Student: A phenylalanine in a glycine-rich loop marks this site on the putative mRNA interferase YoeB from Alphaproteobacteria.

The target sequence is: MKLVFSDHAWEDYLWWQQPGREKGLERVNSLIKEARRQPFGGIGKPEPLKGDLTGWWSRRIADDHRFVYRVSGKAGAQSLEIAQLRYHY

The starting minibinder, of 90 residues, is: MKIIYDSDDEVVLEYDEAVFVFRRTKNGVSFESYEKDFPDEKTKFPSVAVKKDEDGLKLLALKMKGHPEPAYDAPEYDLEFAEKLLKKLQ

Folding the sequences together gives this model.
């Protein structure tokens, strides 16, 4: 499954790479790896989102930070789309 | 990934920090998952499709009212796979 970062998610990812955020970056990387392998279960209490965000999923990075993603594409050519890696949605 | 519990009605898998529980139900297979350090913080789904490979069971699809199934390489035999899992569990 390919990884696709939105521009926003890419900036969030770079933010985690700054000094002093090593534990958070480790968590983000673990959550991405898990979602790529199993988008609906595992670490971070994955849950489907509702309303205007139907089709998107959320995993917990920290109390005030969420990983927002979805699976897109057709069988054999799917992507894990990452919309957000900071703040609440 | 390793199987840490395997019975007639339940299979428990461990993968890194995650635990996955598959239970046979009247209508198929239920799913829950959690982190080992936070066993009370669970994700639960009453009906799922699963695939078994040489490393264990994988969650393929969710069947929830009002929620779209994920667009992923789920086998056309989602129900058949769940029934094969149930036959394994006996």

Tutor: Every structure and binding change here comes from computation, with nothing measured at the bench.

Student: The first step is Y72W. Binder Tyr72, on strand 7, lies against target Met1, Pro39, Phe40 and Gln78. What happens?

Tutor: Predicted binding is about the same, so Tyr72 stays. Tryptophan trades target Gln78 for Gln38, while binder Asp16 gains a salt bridge and Tyr77 a hydrogen bond to target Arg37. Another broad aromatic ring apparently fits.

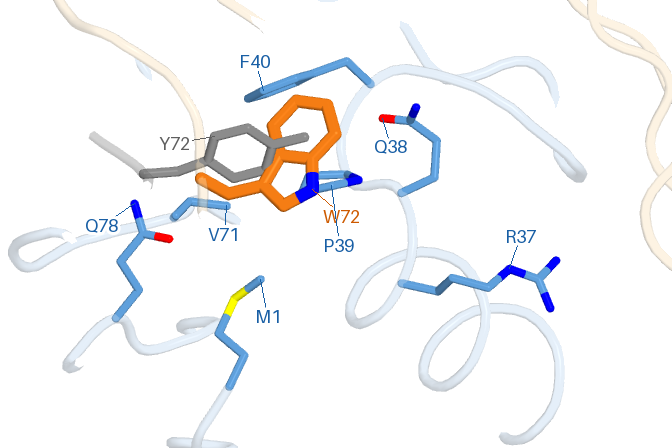
Y72W, with the old side chain gray, the new one orange, and target residues including Met1, Pro39 and Phe40 blue. These views use one predicted model apiece and draw its polar contacts as dashes; the text follows the consensus of the predictions, so the two can differ.

Student: What about A18Y with E41L? Binder Ala18, on strand 3, rests on target Gly42, and the binder's loop residue Glu41 grazes target Lys45.

Tutor: The calculation strongly disfavors the pair and gives no reliable pose. Tyrosine may be too bulky so near the target backbone, though either edit could be responsible.

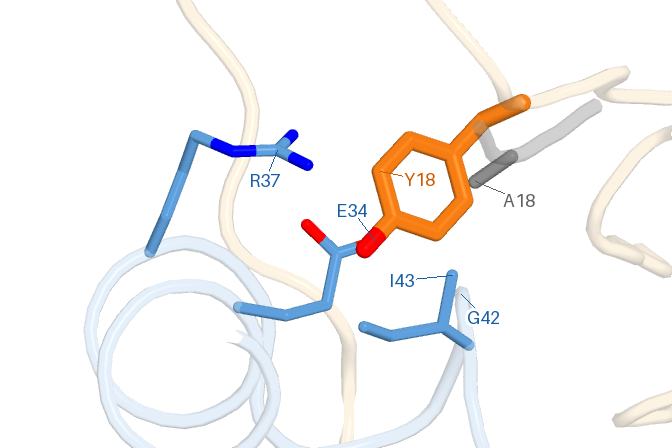
A18Y overlaid on the earlier pose, near target Gly42 and Ile43.

Student: And K42Y? Binder Lys42, in a loop, only brushes target Lys45.

Tutor: It is predicted to be very damaging, leaving the binder's placement uncertain. That faint contact doesn't explain so large an effect.

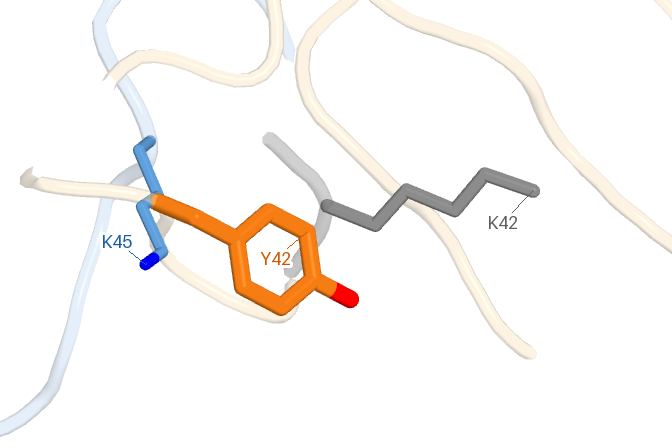
K42Y overlaid on the earlier pose, beside target Lys45.

Student: F20L changes binder Phe20, on strand 3, which covers target Gly41 and Gly42.

Tutor: This is predicted to impair binding, and no dependable pose emerges. Glycines leave their backbone exposed, and a flat ring probably covers it better than branched leucine.

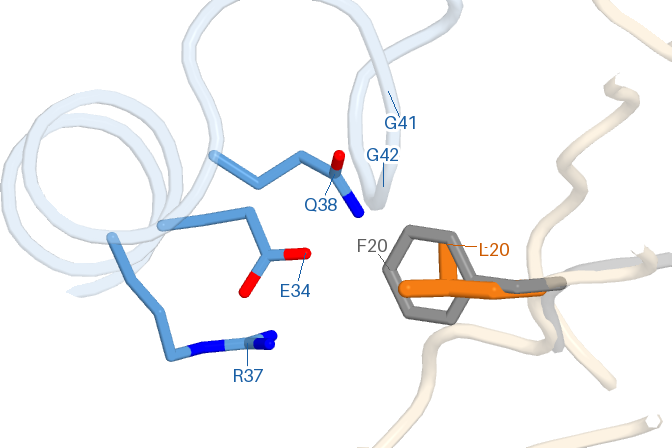
F20L with target Gln38, Gly41 and Gly42.

Student: A18T with E41A revisits the binder positions beside target Gly42 and Lys45. How does it fare?

Tutor: It is heavily disfavored, with no trustworthy complex. Even threonine might crowd the glycine, but removing the glutamate could also matter.

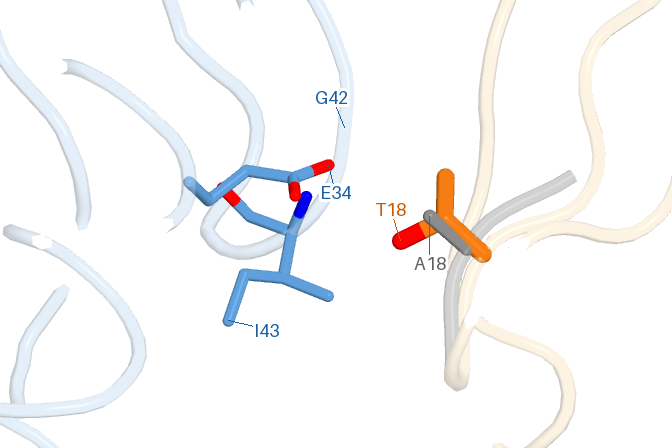
A18T overlaid on the earlier pose, near target Glu34, Gly42 and Ile43.

Student: K42E with Y72L replaces the binder lysine near target Lys45 and the tyrosine against target Met1, Pro39, Phe40 and Gln78.

Tutor: Together they are predicted to impair binding severely, and the pose is unresolved. Losing the ring is a plausible cause, although the charge reversal cannot be separated from it.

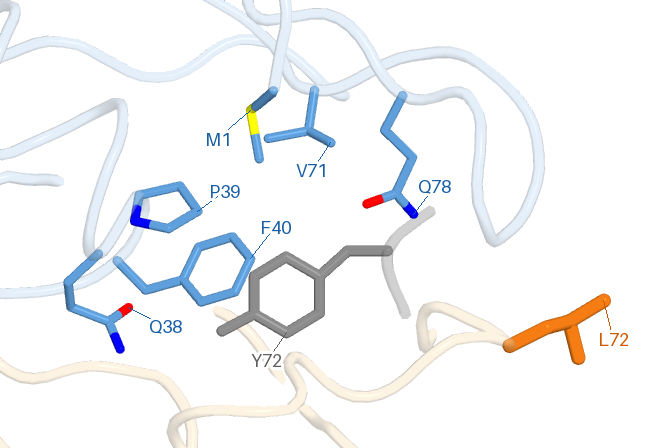
Y72L overlaid on the earlier pose, near target Met1, Pro39 and Phe40.

Student: What does P70Q do? Binder Pro70, on strand 7, has no consistent contact with the target.

Tutor: It is predicted to improve binding greatly, and this becomes the best design so far. Gln70 lies against target Phe40 and Trp57. Its longer side chain probably reaches aromatic surface that proline misses, and removing proline may also relax the strand.

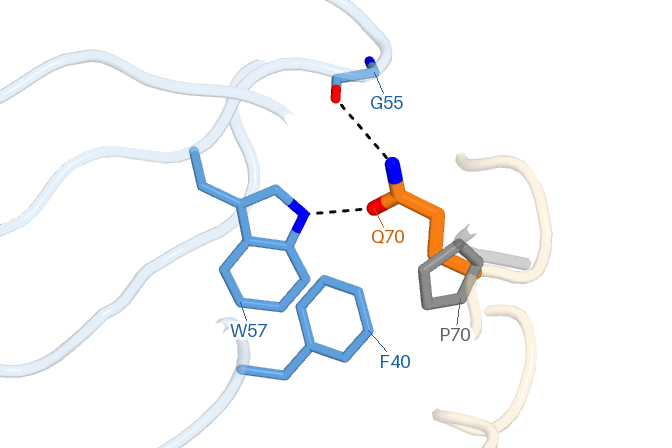
P70Q with target Phe40, Gly55 and Trp57.

Student: With Gln70 carried forward, A18R replaces the binder alanine on target Gly42.

Tutor: The calculation strongly disfavors it and cannot place the binder reliably. This edit stands alone, so the loss belongs to position 18. As with tyrosine and threonine, a lack of room seems likely.

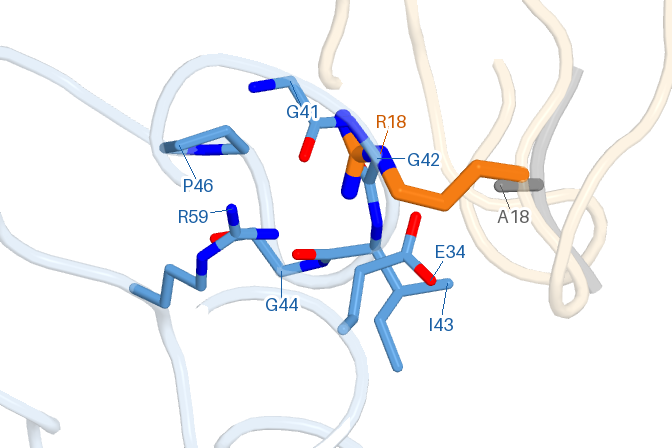
A18R overlaid on the earlier pose, near target Glu34, Gly42 and Ile43.

Student: Consider D16M with E35Q. The binder's loop residue Asp16 forms a salt bridge with target Lys33. Binder Glu35, on strand 4, forms one with target Arg27, touches Ile43 and hydrogen-bonds to the Gly44 backbone.

Tutor: The pair is predicted to be highly damaging, with no settled pose. Each edit removes a negative charge facing a positive one, so either could contribute.

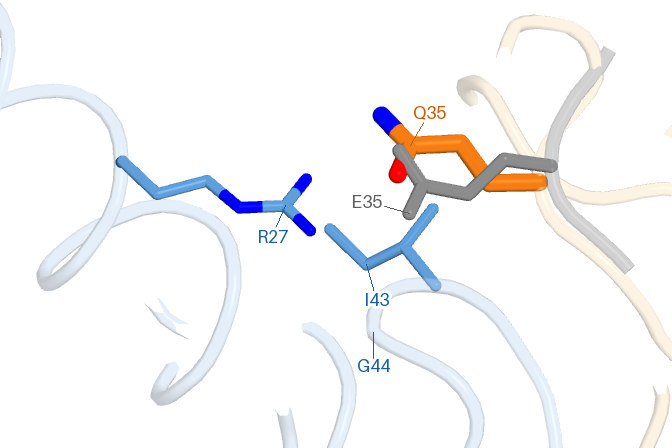
E35Q overlaid on the earlier pose, near target Arg27, Ile43 and Gly44.

Student: What about F31Y with P46D? Binder Phe31, on strand 4, rests on target Gly41, while binder Pro46, on strand 5, has no lasting target contact.

Tutor: The calculation strongly favors them, and both join Gln70 in the best design so far. Tyr31 only skims target Gln38 and Gly41, and Asp46 has no regular partner on the target. Elsewhere, binder Asp53 now meets target Ala75, and binder Asp73 gains a hydrogen bond to the target's Gln78 backbone. The binder may settle differently, but neither edit can be credited alone.

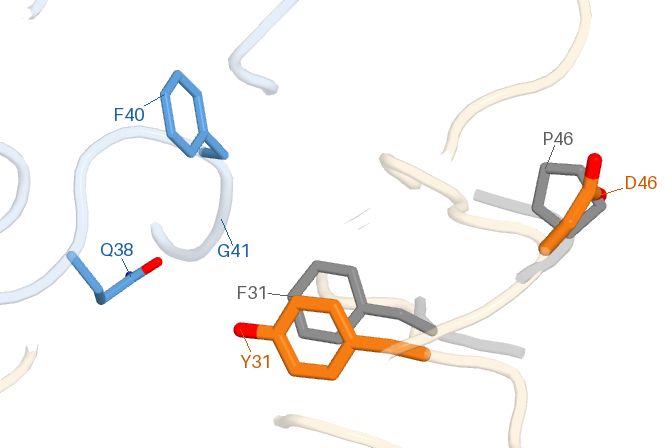
F31Y and P46D, with target Gln38, Phe40 and Gly41.

Student: On that design, D53N alters the binder's strand 5 aspartate against target Ala75.

Tutor: It is predicted to be tolerated without real gain, so Asp53 stays. Asparagine keeps the contact, suggesting that the charge matters little here.

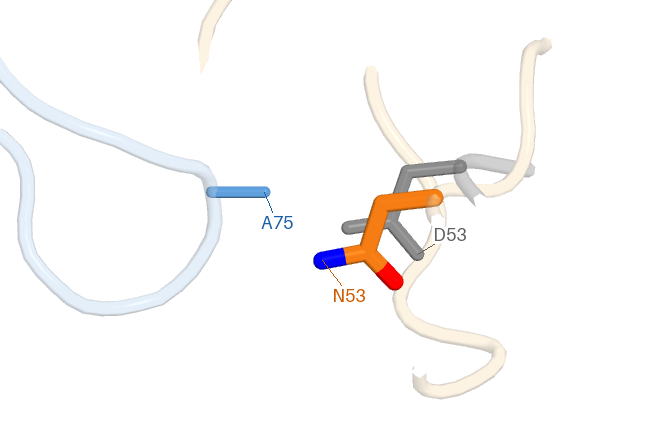
D53N beside target Ala75.

Student: And E35K, at the binder glutamate that engages target Arg27, Ile43 and Gly44?

Tutor: Predicted binding is sharply impaired, and no credible pose remains. Lysine presumably turns attraction to the arginine into repulsion.

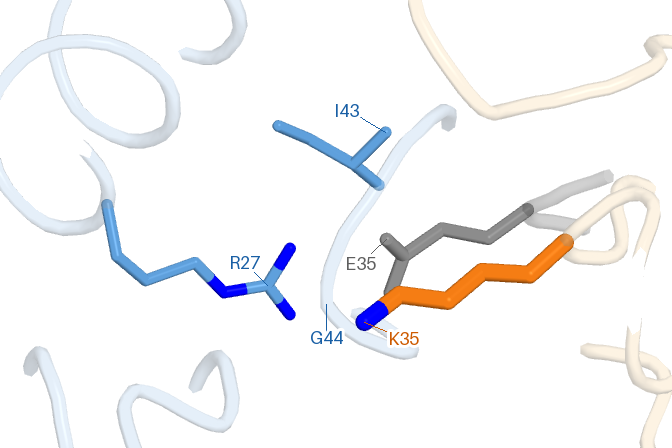
E35K overlaid on the earlier pose, near target Arg27, Ile43 and Gly44.

Student: Y72M changes the binder tyrosine now lying against target Met1, Gln38, Pro39 and Phe40.

Tutor: It is strongly disfavored, with the complex left uncertain. Since tryptophan is tolerated, this patch seems to need an aromatic face, which flexible methionine lacks despite being hydrophobic.

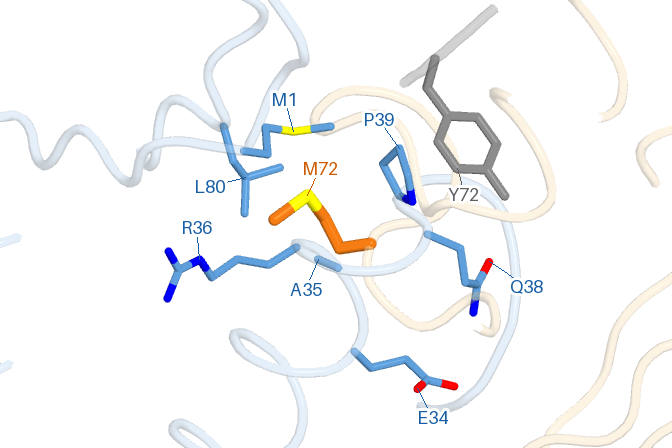
Y72M overlaid on the earlier pose, near target Met1, Gln38 and Pro39.

Student: How about T43W? Binder Thr43, on strand 5, touches target Pro46 and hydrogen-bonds to its backbone.

Tutor: The edit is predicted to be very damaging and yields no reliable arrangement. Tryptophan removes the hydroxyl and probably overfills the space.

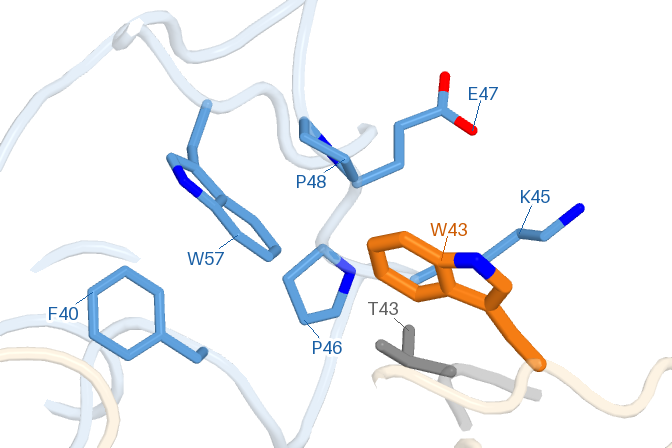
T43W overlaid on the earlier pose, near target Lys45, Pro46 and Trp57.

Student: E41I with H67R changes binder loop residues that rest on target Lys45 and Pro48, respectively.

Tutor: The calculation disfavors this step by a wide margin. Both contacts persist, and Arg67 adds a hydrogen bond to the target's Leu49 backbone, but binder Gln70 loses target Trp57. That loss, or the missing negative charge near the lysine, may outweigh the new bond.

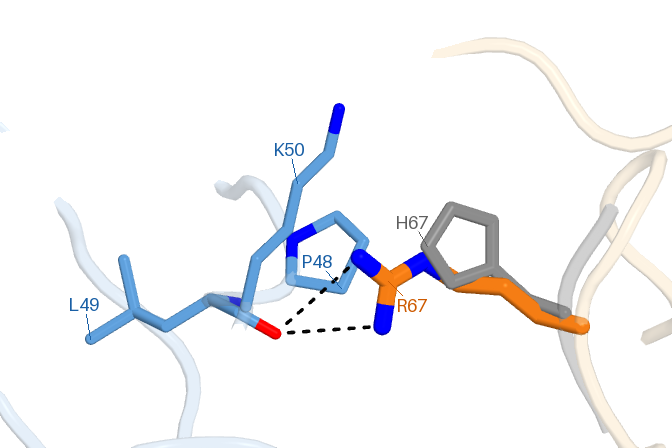
H67R with target Pro48, Leu49 and Lys50.

Student: What of E35S with A71I? Binder Glu35 meets target Arg27, Ile43 and Gly44, and binder Ala71, on strand 7, makes a backbone hydrogen bond with target Gln78.

Tutor: They are predicted to impair binding greatly. Ile71 keeps the backbone bond, while Ser35 loses the salt bridge and hydrogen bond and merely grazes target Ile43. Short, neutral serine is the likelier cause, though it isn't isolated.

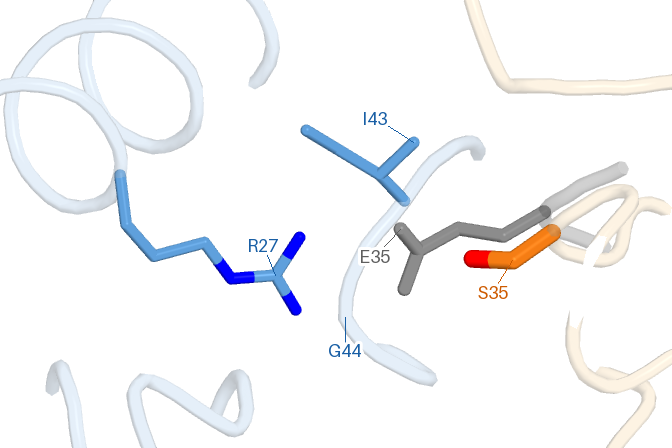
E35S with target Arg27, Ile43 and Gly44.

Student: And Y34N with P75D? Binder Tyr34, on strand 4, has no stable target contact, and the binder's loop residue Pro75 leans on target Arg37.

Tutor: The pair is predicted to be neutral and isn't carried forward. Asn34 brushes target Gly42, and Asp75 only lightly meets Arg37. Nearby opposite charges apparently don't guarantee a salt bridge.

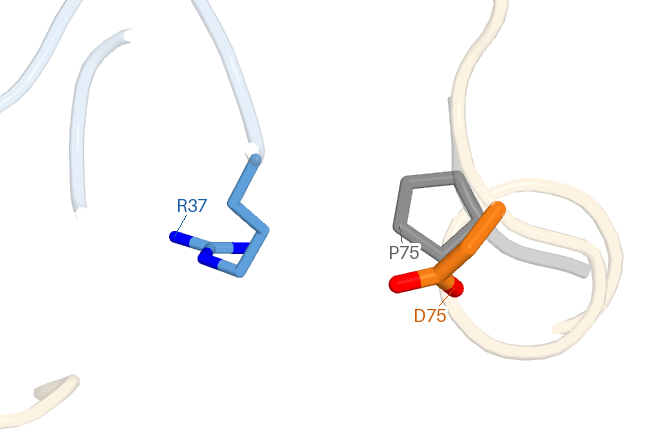
P75D beside target Arg37.

Student: E35M with K42Y replaces the binder glutamate paired with target Arg27 and the lysine skimming target Lys45.

Tutor: This is heavily disfavored, without a dependable pose. Methionine cannot form the salt bridge, but K42Y is also damaging alone in the earlier prediction, so their shares are unclear.

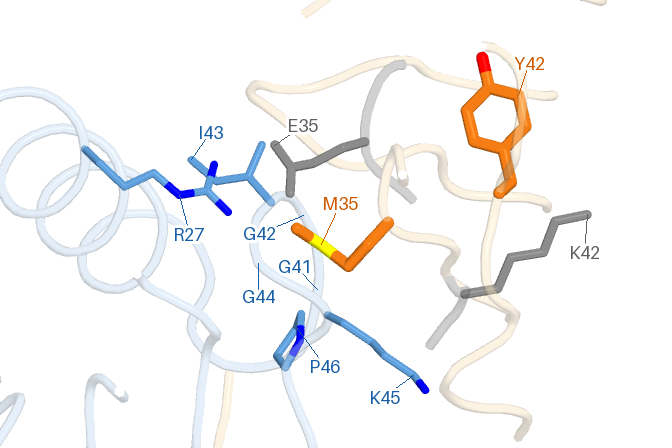
E35M and K42Y overlaid on the earlier pose, near target Arg27, Ile43 and Lys45.

Student: What about D73N? The binder's loop residue Asp73 lies against target Ala75, Gly76 and Gln78, hydrogen-bonding to the backbones of Gly76 and Gln78.

Tutor: It is predicted to be severely damaging. Asn73 keeps its own backbone bond to target Gln78 but loses the side-chain hydrogen bonds, and binder Ala71 loses its bond to Gln78. A carboxylate probably accepts bonds from this loop's backbone better than a neutral amide does.

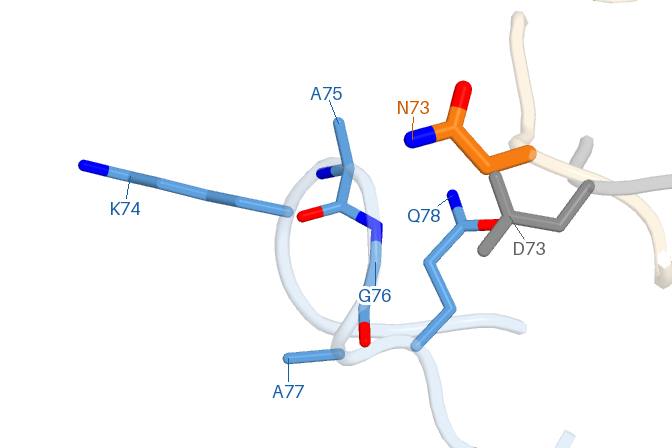
D73N with target Ala75, Gly76 and Gln78.

Student: Which design is best overall?

Tutor: The one carrying F31Y, P46D and P70Q, which is predicted to bind far better than the start.

Its sequence is: MKIIYDSDDEVVLEYDEAVFVFRRTKNGVSYESYEKDFPDEKTKFDSVAVKKDEDGLKLLALKMKGHPEQAYDAPEYDLEFAEKLLKKLQ

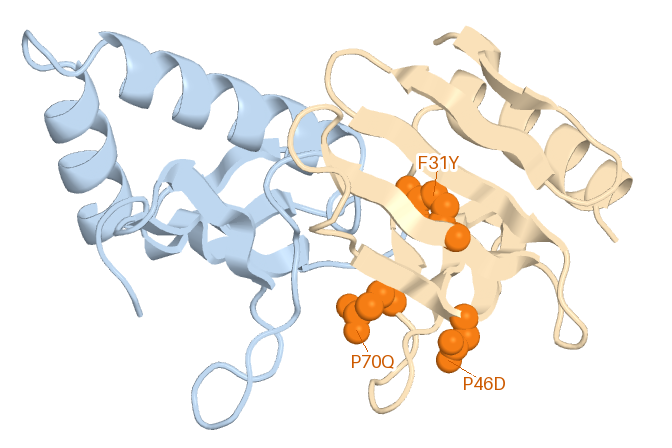
The final complex, with the target pale blue, the binder pale orange, and side chains that differ from the start as orange spheres.

Student: So what does this target want from a binder?

Tutor: The predictions favor a close fit over the target's glycine-rich loop, using small Ala18 and flat Phe20. Around target Phe40, they favor an aromatic ring at binder position 72 and Gln70, which also reaches target Trp57. Binder Tyr31 and Asp46 are favored as a pair, for uncertain reasons.

The preferred polar anchors are binder Glu35 for target Arg27 and the Gly44 backbone, binder Thr43 for the target's Pro46 backbone, and binder Asp73 for the target's Gly76 and Gln78 backbones.

Binder positions 34, 53 and 75 appear more forgiving. The predictions argue against adding bulk at 18 or 43, losing the rings at 20 or 72, removing the negative charges at 35 or 73, and putting tyrosine at 42.